The target is a bacterial cytidine deaminase, an enzyme that converts cytidine to uridine. The site lies at its amino terminus and takes in the start of a helix, neighboring strands and an acidic loop.

Target sequence: MIKISDKVLGSLKEAARQAAQNAYAPYSNFSVGAALLTEDDVIYVGCNVENASFGLTNCAERTALYSAVADGRGRGDFLALLLYTPSAALHSPCGACRQVLAEFLAAESLVYSTCDTDETLVWHMDELLPDLFEMPVADEV

The starting binder is an antibody Fv: VH: QVQLVQSGAEVKKPGASVKVSCKASGYTFTDHYIHWVRQAPGQGLEWMGYIDPEKGTAKYNEKFKGKATMTSDTSASTAYMELSSLRSDDTAVYYCARDSDDYNSFEYWGQGTTVTVSS VL: DIVMTQSPSTLSASVGDRVTITCKASQSINLSLAWYQQKPGKAPKLLISDADDLESGVPSRFSGSGSGTEFTLTISSLQPDDFATYFCQQTTFKSRTFGQGTKLEIK

Predicted structure:
């Protein structure tokens, strides 16, 4: 039932594109921007921030999510996430990022992958990470 | 052609309840939410909440939690809103509305149902 | 809650006038704003969605603009049929609150 209008998608893509310009990616030279949309239309952005030490690199989508949580957002507040790569090709979230996103985004929340063309991939969160591991106690908040 | 047809006007006494219906046609009923909007005499529009006919779940404006109950009957393509414990300030026109194909506005409206609460 | 504040509450104008109605949101809603026209005894009629997208069948003298927190409905040359009450509405997924309305009256 969730659908994002083309105008709102355009705003998310532009926000993600602007964030990607700030990416710190000297090791991969692969910039990513993210725009995370709340149910009340607040947009949180992120870009990838790499580190020379393995495992300390932070992806754009996690950067956006963590900034939203720091601003007081929580589980169930997020309608959609849009990723942008400044390339001709589309990319999907990595597996670790899918688990982090699934903690906060509902099963029906939308995830978009975009690039410099008009092509777009879209998933529901439960399509990116089916059969999500959940601790049994927290389901009824 | 999308059409929303509401039940007729109601006159009720304080403390009673009322159930307003909204029959939808011209589209797949489970594809769109049905929203409810209140307009008291001489006042503006006030969003009350919606029913998701696919899931059978409702979301309420906080002001109307405990006052309004929104349900649907998929087999009849009909949404319902029940108001309980009626007071005189519940006197209003109640509209149902369906969102647009892009889910960004209320493109289709019922004709409105006048509910009058008087002793 | 996102509060929508319209101004003015009442506007008097003559046929042929250009009028502007404004709507302010208490927080950014990006482009998620609709405008409605309502005549007495009738349901509201959608005029504009997504801040500036004119609905099919709505005369081109109506236009919308704005983003973020400030939005404007403009009628470039008033016609007799345009005297009505106008409402803005934020259309975020969380809620769908309306402005208090602007009554456009003949001078």
């Amino acid at each position: 039932m969730i659908k994002i209008s083309d105008k709102v998608l355009g705003s998310l893509k532009e926000a993600a594109r602007q964030a990607a310009q700030n990416a710190y990616a000297p090791y991969s030279n692969f910039s990513v921007g993210a725009a995370l949309l709340t149910e009340d239309d607040v947009i949180y952005v992120g870009c990838n921030v790499e580190n020379a030490s393995f495992g300390l690199t932070n992806c754009a989508e996690r950067t956006a999510l963590y900034s939203a949580v720091a601003d007081g957002r929580g589980r169930g507040d997020f309608l959609a996430l849009l990723l942008y790569t400044p390339s001709a090709a589309l990319h999907s979230p990595c597996g670790a990022c899918r688990q982090v996103l699934a903690e906060f985004l509902a099963a029906e929340s939308l995830v978009y992958s975009t690039c410099d063309t008009d092509e777009t991939l879209v998933w529901h969160m439960d399509e990116l990470l089916p059969d999500l591991f959940e601790m049994p106690v927290a389901d009824e908040v | 052609q999308v059409q929303l047809v509401q039940s007729g006007a109601e006159v009720k006494k304080p403390g009673a309840s009322v159930k307003v219906s909204c029959k939808a046609s011209g589209y797949t009923f489970t594809d769109h939410y049905i929203h409810w909007v209140r307009q008291a005499p001489g006042q503006g529009l006030e969003w009350m909440g919606y029913i998701d006919p696919e899931k059978g779940t409702a979301k309420y404006n906080e002001k109307f939690k405990g006052k309004a109950t929104m349900t649907s009957d998929t087999s009849a393509s009909t949404a319902y809103m029940e108001l309980s414990s009626l007071r005189s300030d519940d006197t209003a026109v109640y509209y149902c509305a369906r969102d647009s194909d892009d889910y960004n506005s209320f493109e289709y409206w019922g004709q409105g149902t006048t509910v009058t609460v008087s002793s | 809650d996102i509060v929508m504040t319209q101004s003015p509450s009442t506007l008097s104008a003559s046929v042929g006038d250009r009028v502007t109605i404004t709507c302010k949101a208490s927080q950014s809603i990006n482009l998620s704003l609709a405008w409605y026209q309502q005549k007495p005894g009738k349901a509201p009629k959608l005029l504009i969605s997504d801040a500036d997208d004119l609905e099919s069948g709505v005369p081109s003298r109506f236009s919308g603009s704005g983003s973020g927190t400030e939005f404007t409905l403009t009628i470039s040359s008033l016609q007799p049929d345009d005297f009505a009450t106008y409402f803005c509405q934020q259309t975020t997924f969380k809620s769908r609150t309306f402005g208090q309305g602007t009554k456009l009256e003949i001078k």

Residues are numbered sequentially along each chain, and those without a heavy-chain or light-chain label belong to the target. All structures, and the effect of every edit, are computed rather than measured.

## Heavy-chain Ser100 to threonine

In simulations of the complex, the variant with threonine in place of heavy-chain Ser100 binds far more favorably than the starting design. Serine has no lasting contact with the target, whereas threonine makes a backbone hydrogen bond to Lys3. Heavy-chain Asp99 gains a salt bridge to that lysine, heavy-chain Tyr103 shifts from Lys3 to Ser5, and light-chain Asp50 stops resting against Lys7. The branched side chain may steady the loop around Lys3. This variant becomes the working design.

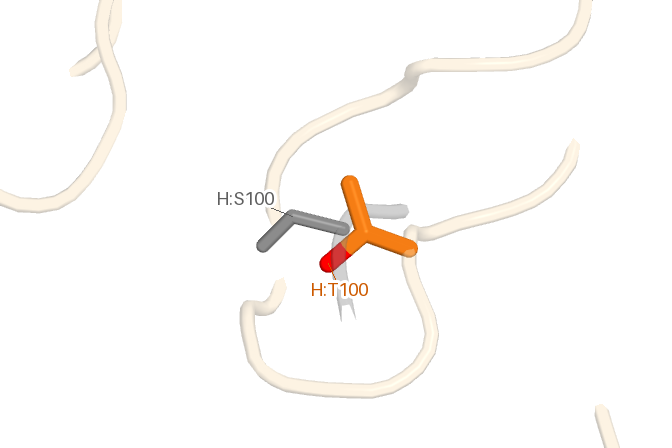
Threonine (orange) replaces heavy-chain Ser100 (gray), with no target residue (blue in other close-ups) near enough to draw. Throughout, dashed lines are the polar contacts of just the one model drawn; some don't hold up in repeat predictions, and the text doesn't count them.

## Heavy-chain Asn104 to threonine

With threonine in place of heavy-chain Asn104, the binder is expected to grip far more loosely than the working design. Asparagine only grazes Lys3, yet the variant cannot be placed reliably on the target. So slight a contact hardly explains the loss, and asparagine may instead support the loop's shape. The edit is dropped.

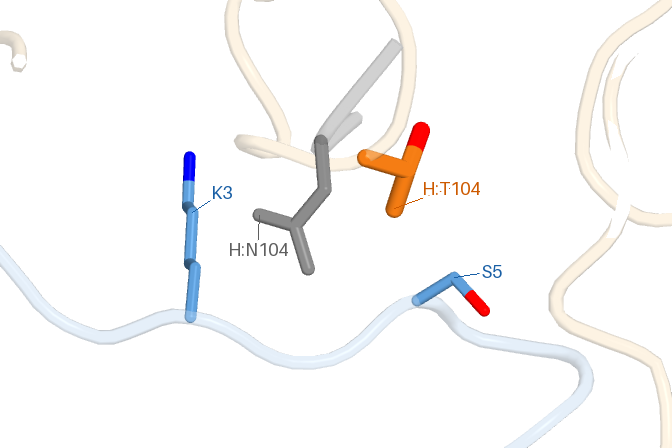
Threonine replaces heavy-chain Asn104, shown with target Lys3 and Ser5.

## Light-chain Asn30 to aspartate

For predicted binding, aspartate in place of light-chain Asn30 is very harmful. Asparagine hydrogen-bonds to the backbone of Asp41, while the variant yields no dependable complex. Aspartate cannot donate a side-chain hydrogen bond, and its charge is probably unwelcome beside Asp41. The working design stands.

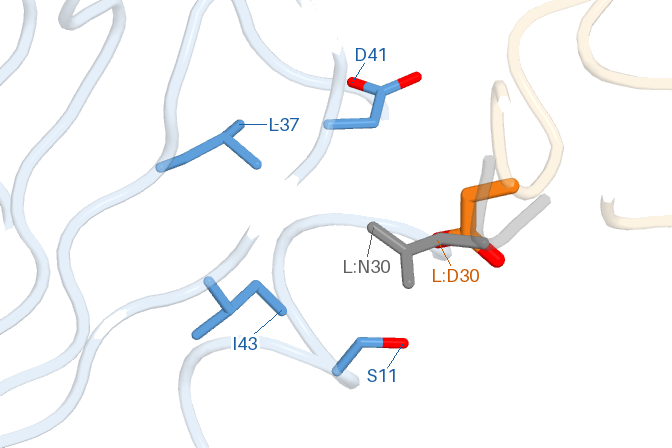
Aspartate replaces light-chain Asn30, shown with target Ser11, Leu37, Asp41 and Ile43.

## Light-chain Ser28 to asparagine

Against the working design, the variant with asparagine in place of light-chain Ser28 loses on computed affinity. Both residues merely brush Asp40 and Asp41, so the contacts leave the loss unexplained. Serine stays.

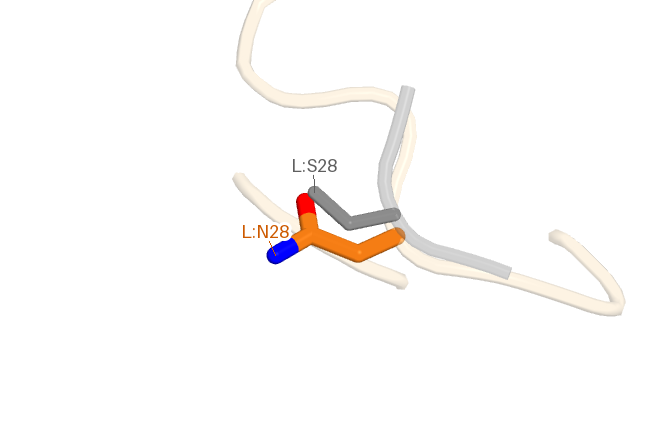
Asparagine replaces light-chain Ser28, with no target residue near enough to draw.

## Light-chain Asn30 to isoleucine

Modelled binding with isoleucine in place of light-chain Asn30 far surpasses that of the working design. The hydrogen bond to the Asp41 backbone gives way to packing against Val8, Asp41 and Ile43, and heavy-chain Tyr103 gains a backbone hydrogen bond to Lys3. Covering this partly nonpolar patch appears to be worth more than the polar bond, which also fits the poor result with aspartate. The edit is carried forward.

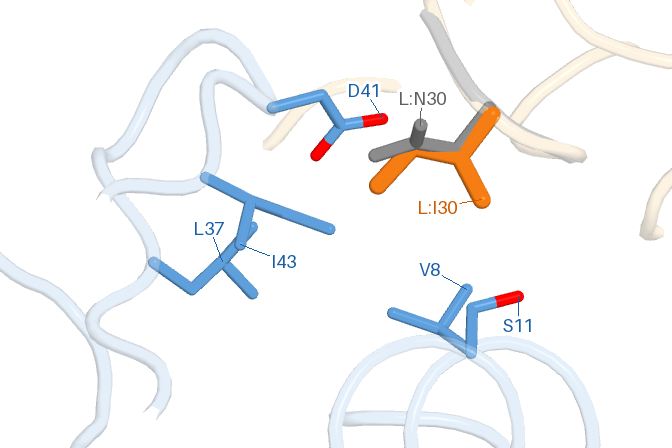
Isoleucine replaces light-chain Asn30, shown with target Val8, Ser11, Leu37, Asp41 and Ile43.

## Heavy-chain Asn104 to phenylalanine

In simulations, the variant with phenylalanine in place of heavy-chain Asn104 binds far less favorably than the working design. The ring lies against Lys3, which asparagine scarcely reaches, and light-chain Asp50 regains its packing with Lys7, but heavy-chain Tyr103 loses its backbone bond to Lys3. Since the smaller threonine also fares badly, the loop may depend on asparagine's particular shape and polarity. Asparagine is retained.

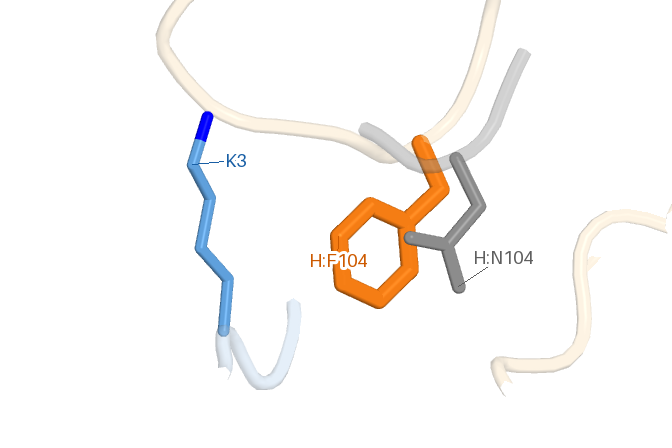
Phenylalanine replaces heavy-chain Asn104, shown with target Lys3.

## Light-chain Leu31 to valine

Once valine stands in place of light-chain Leu31, the binder is predicted to grip more tightly than the working design. Either side chain rests against Lys7, but with valine, light-chain Asp50 packs there too. The shorter side chain may let the lysine settle closer to its acidic partners. Valine joins the working design.

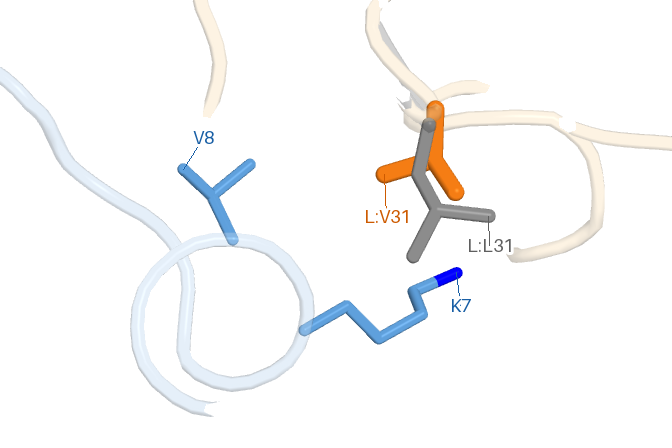
Valine replaces light-chain Leu31, shown with target Lys7 and Val8.

## Light-chain Lys94 to arginine

For computed binding, arginine in place of light-chain Lys94 is inconsequential. Both residues share a backbone-to-backbone hydrogen bond with Glu39 and lie against Glu39 and Asp40. Arginine adds salt bridges to Asp40 and Asp77 but also approaches Arg73, so attraction and repulsion may cancel. Lysine stays.

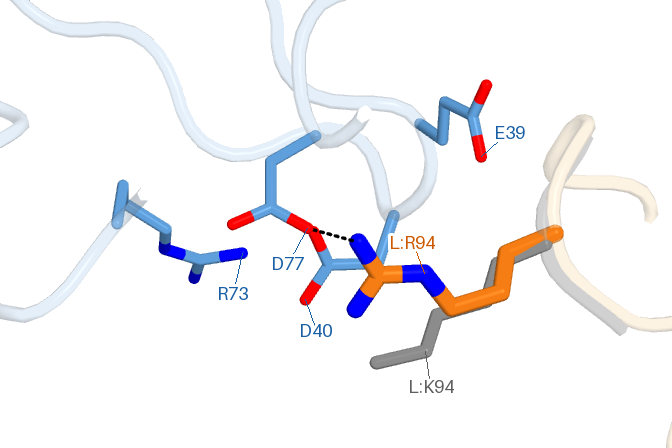
Arginine replaces light-chain Lys94, shown with target Glu39, Asp40, Arg73 and Asp77.

## Light-chain Ile29 to phenylalanine

The variant with phenylalanine in place of light-chain Ile29 loses to the working design on predicted affinity. A glancing contact with Asp41 becomes fuller packing, and heavy-chain Tyr103 settles against Ser5. However, light-chain Gln27 loses its hydrogen bond to the Asp40 backbone, and light-chain Asp50 its packing with Lys7. The bulky ring probably displaces its neighbors, and the edit is set aside.

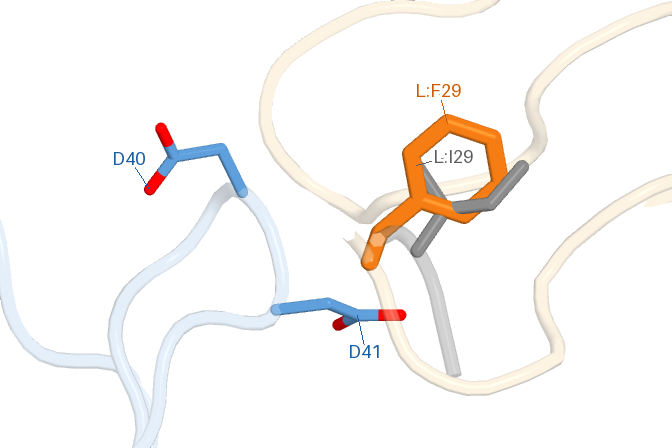
Phenylalanine replaces light-chain Ile29, shown with target Asp40 and Asp41.

## Light-chain Asp50 to serine

Modelled binding with serine in place of light-chain Asp50 trails that of the working design. Serine preserves the packing and backbone bond with Lys7 but loses the hydrogen bond to Ser5. Heavy-chain Asp99, Thr100 and Tyr103 also lose their bonds to Lys3, suggesting that aspartate helps position the target's amino-terminal segment for both chains. Aspartate is kept.

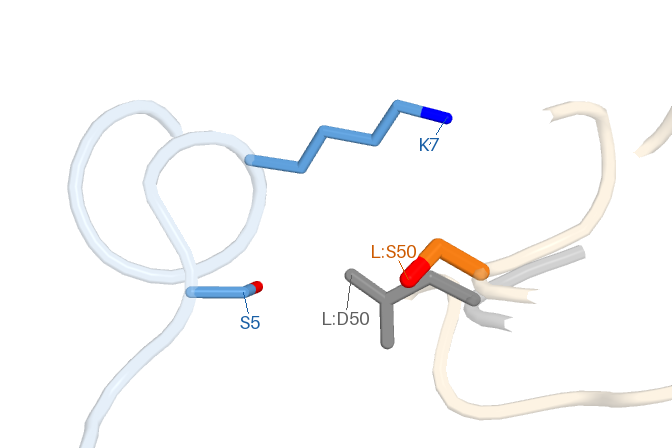
Serine replaces light-chain Asp50, shown with target Ser5 and Lys7.

## Heavy-chain Lys59 to serine

In simulations, the variant with serine in place of heavy-chain Lys59 binds about as favorably as the working design. The salt bridge to Glu39 disappears, and serine makes no lasting contact. That bridge apparently adds little, perhaps because water satisfies the separate charges nearly as well. The edit is not adopted.

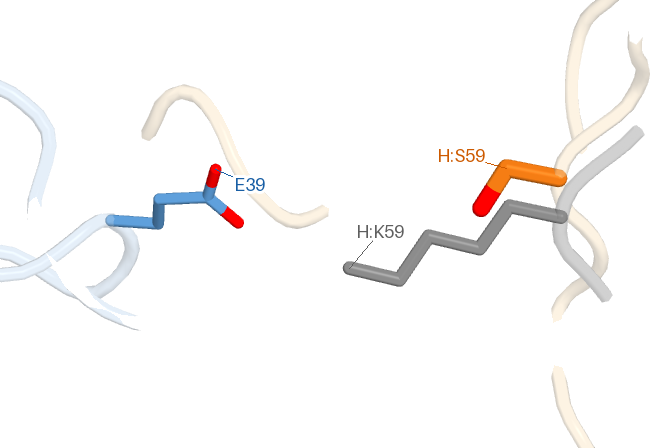
Serine replaces heavy-chain Lys59, shown with target Glu39.

## Heavy-chain Asp99 to glutamine

With glutamine in place of heavy-chain Asp99, the binder is expected to hold the target more loosely than the working design does. The salt bridge to Lys3 is lost, along with the backbone bonds from heavy-chain Thr100 and Tyr103. Heavy-chain Asp102 pairs with Lys3 instead, so the placement of the negative charge seems to matter as well as its presence. Aspartate remains.

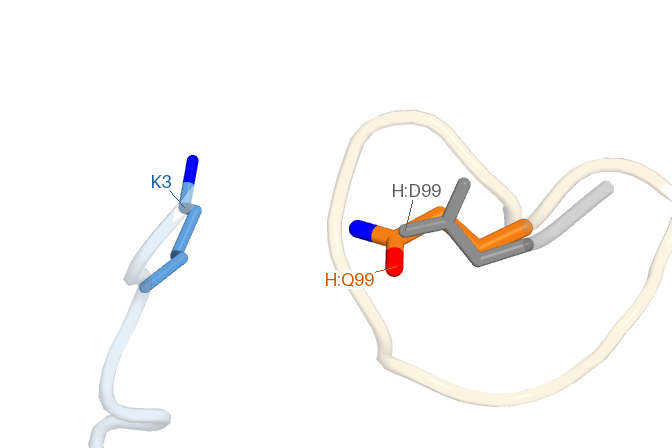
Glutamine replaces heavy-chain Asp99, shown with target Lys3.

## Light-chain Phe93 to threonine

Threonine in place of light-chain Phe93 makes little difference to predicted binding. Phenylalanine lies against Ile2, Glu39 and Leu79, and its backbone hydrogen-bonds to that of Glu39. Threonine gives up only the Ile2 contact, which therefore seems dispensable. The working design is unchanged.

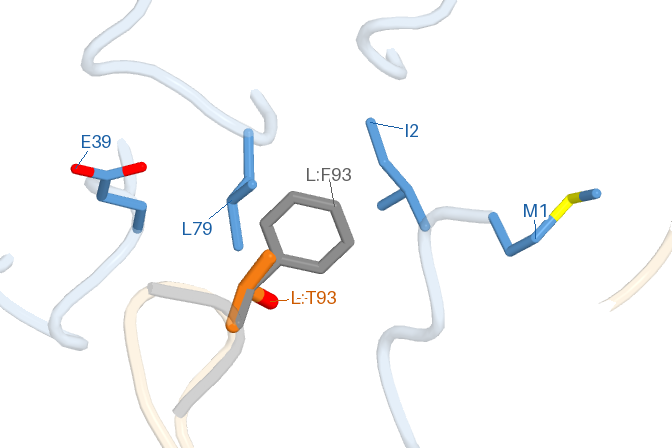
Threonine replaces light-chain Phe93, shown with target Met1, Ile2, Glu39 and Leu79.

## Light-chain Phe93 to tyrosine

The variant with tyrosine in place of light-chain Phe93 ties with the working design on computed affinity. The ring still meets Ile2, Glu39 and Leu79, the backbone bond persists, and the added hydroxyl finds no new target partner. Phenylalanine stays.

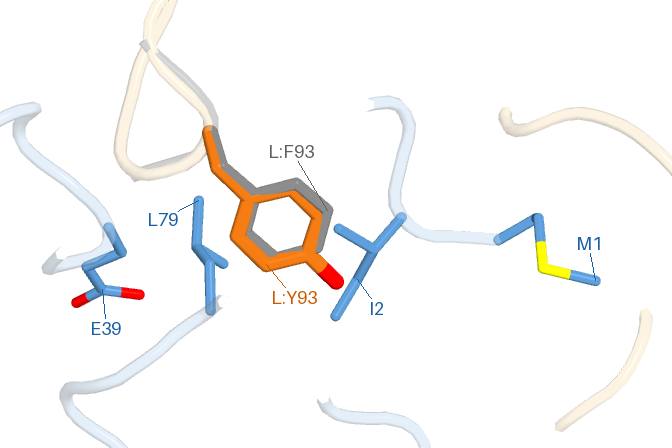
Tyrosine replaces light-chain Phe93, shown with target Met1, Ile2, Glu39 and Leu79.

## Light-chain Phe93 to isoleucine

Predicted binding with isoleucine in place of light-chain Phe93 falls short of the working design's. The backbone bond and the Leu79 contact survive, but packing against Ile2 and Glu39 does not. Because threonine is similarly branched and leaves Ile2 without penalty, the lost Glu39 packing is the likelier cause. The edit is dropped.

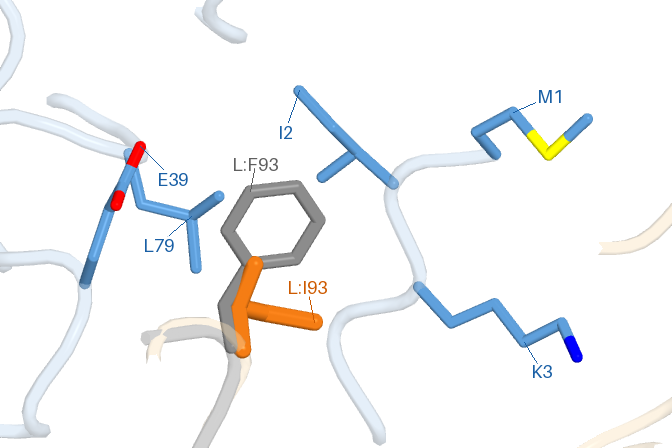
Isoleucine replaces light-chain Phe93, shown with target Met1, Ile2, Lys3, Glu39 and Leu79.

## Heavy-chain Tyr103 to asparagine

In simulations, the variant with asparagine in place of heavy-chain Tyr103 binds about as favorably as the working design. The backbone bond to Lys3 gives way to faint contact with Lys3 and Ser5, while heavy-chain His32 gains a hydrogen bond to Lys3 that may compensate. Tyrosine is retained.

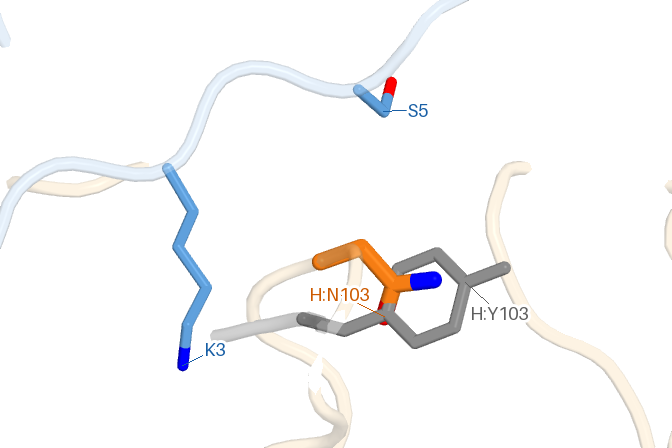
Asparagine replaces heavy-chain Tyr103, shown with target Lys3 and Ser5.

## The resulting design

The best design overall carries threonine in place of heavy-chain Ser100, isoleucine in place of light-chain Asn30 and valine in place of light-chain Leu31. Its interface is modelled with confidence, and its predicted binding far exceeds that of the start.

Its sequence: VH: QVQLVQSGAEVKKPGASVKVSCKASGYTFTDHYIHWVRQAPGQGLEWMGYIDPEKGTAKYNEKFKGKATMTSDTSASTAYMELSSLRSDDTAVYYCARDTDDYNSFEYWGQGTTVTVSS VL: DIVMTQSPSTLSASVGDRVTITCKASQSIIVSLAWYQQKPGKAPKLLISDADDLESGVPSRFSGSGSGTEFTLTISSLQPDDFATYFCQQTTFKSRTFGQGTKLEIK

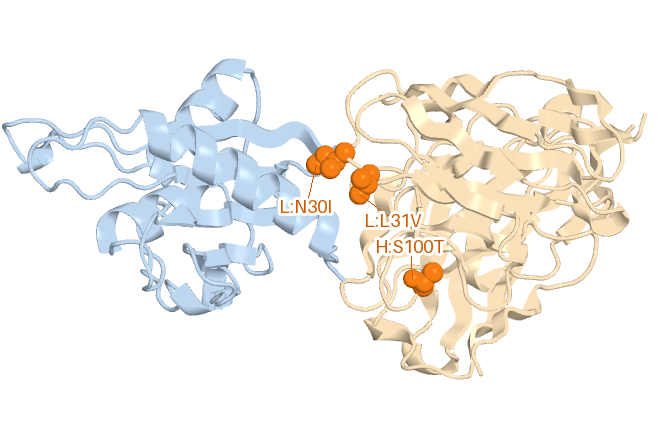
The whole final complex, with the target pale blue, the binder pale orange and the side chains that differ from the start as orange spheres.

The predictions favor a binder that holds both the amino-terminal segment and the region from Glu39 to Ile43. Around Lys3, they prefer an acid at heavy-chain position 99, threonine at 100 and asparagine at 104. On the light chain, they prefer a hydrophobic residue at 30 against Val8 and Ile43, a compact one at 31 beside Lys7, and aspartate at 50 to reach Ser5. Light-chain position 93 accepts an aromatic ring or threonine, apparently so long as it packs against Glu39.

They disfavor negative charge at light-chain position 30, the larger side chains tried at light-chain 28 and 29, and neutral replacements for heavy-chain Asp99 or light-chain Asp50. Extra contacts alone do not raise predicted affinity, particularly when they disturb existing hydrogen bonds or bring like charges together.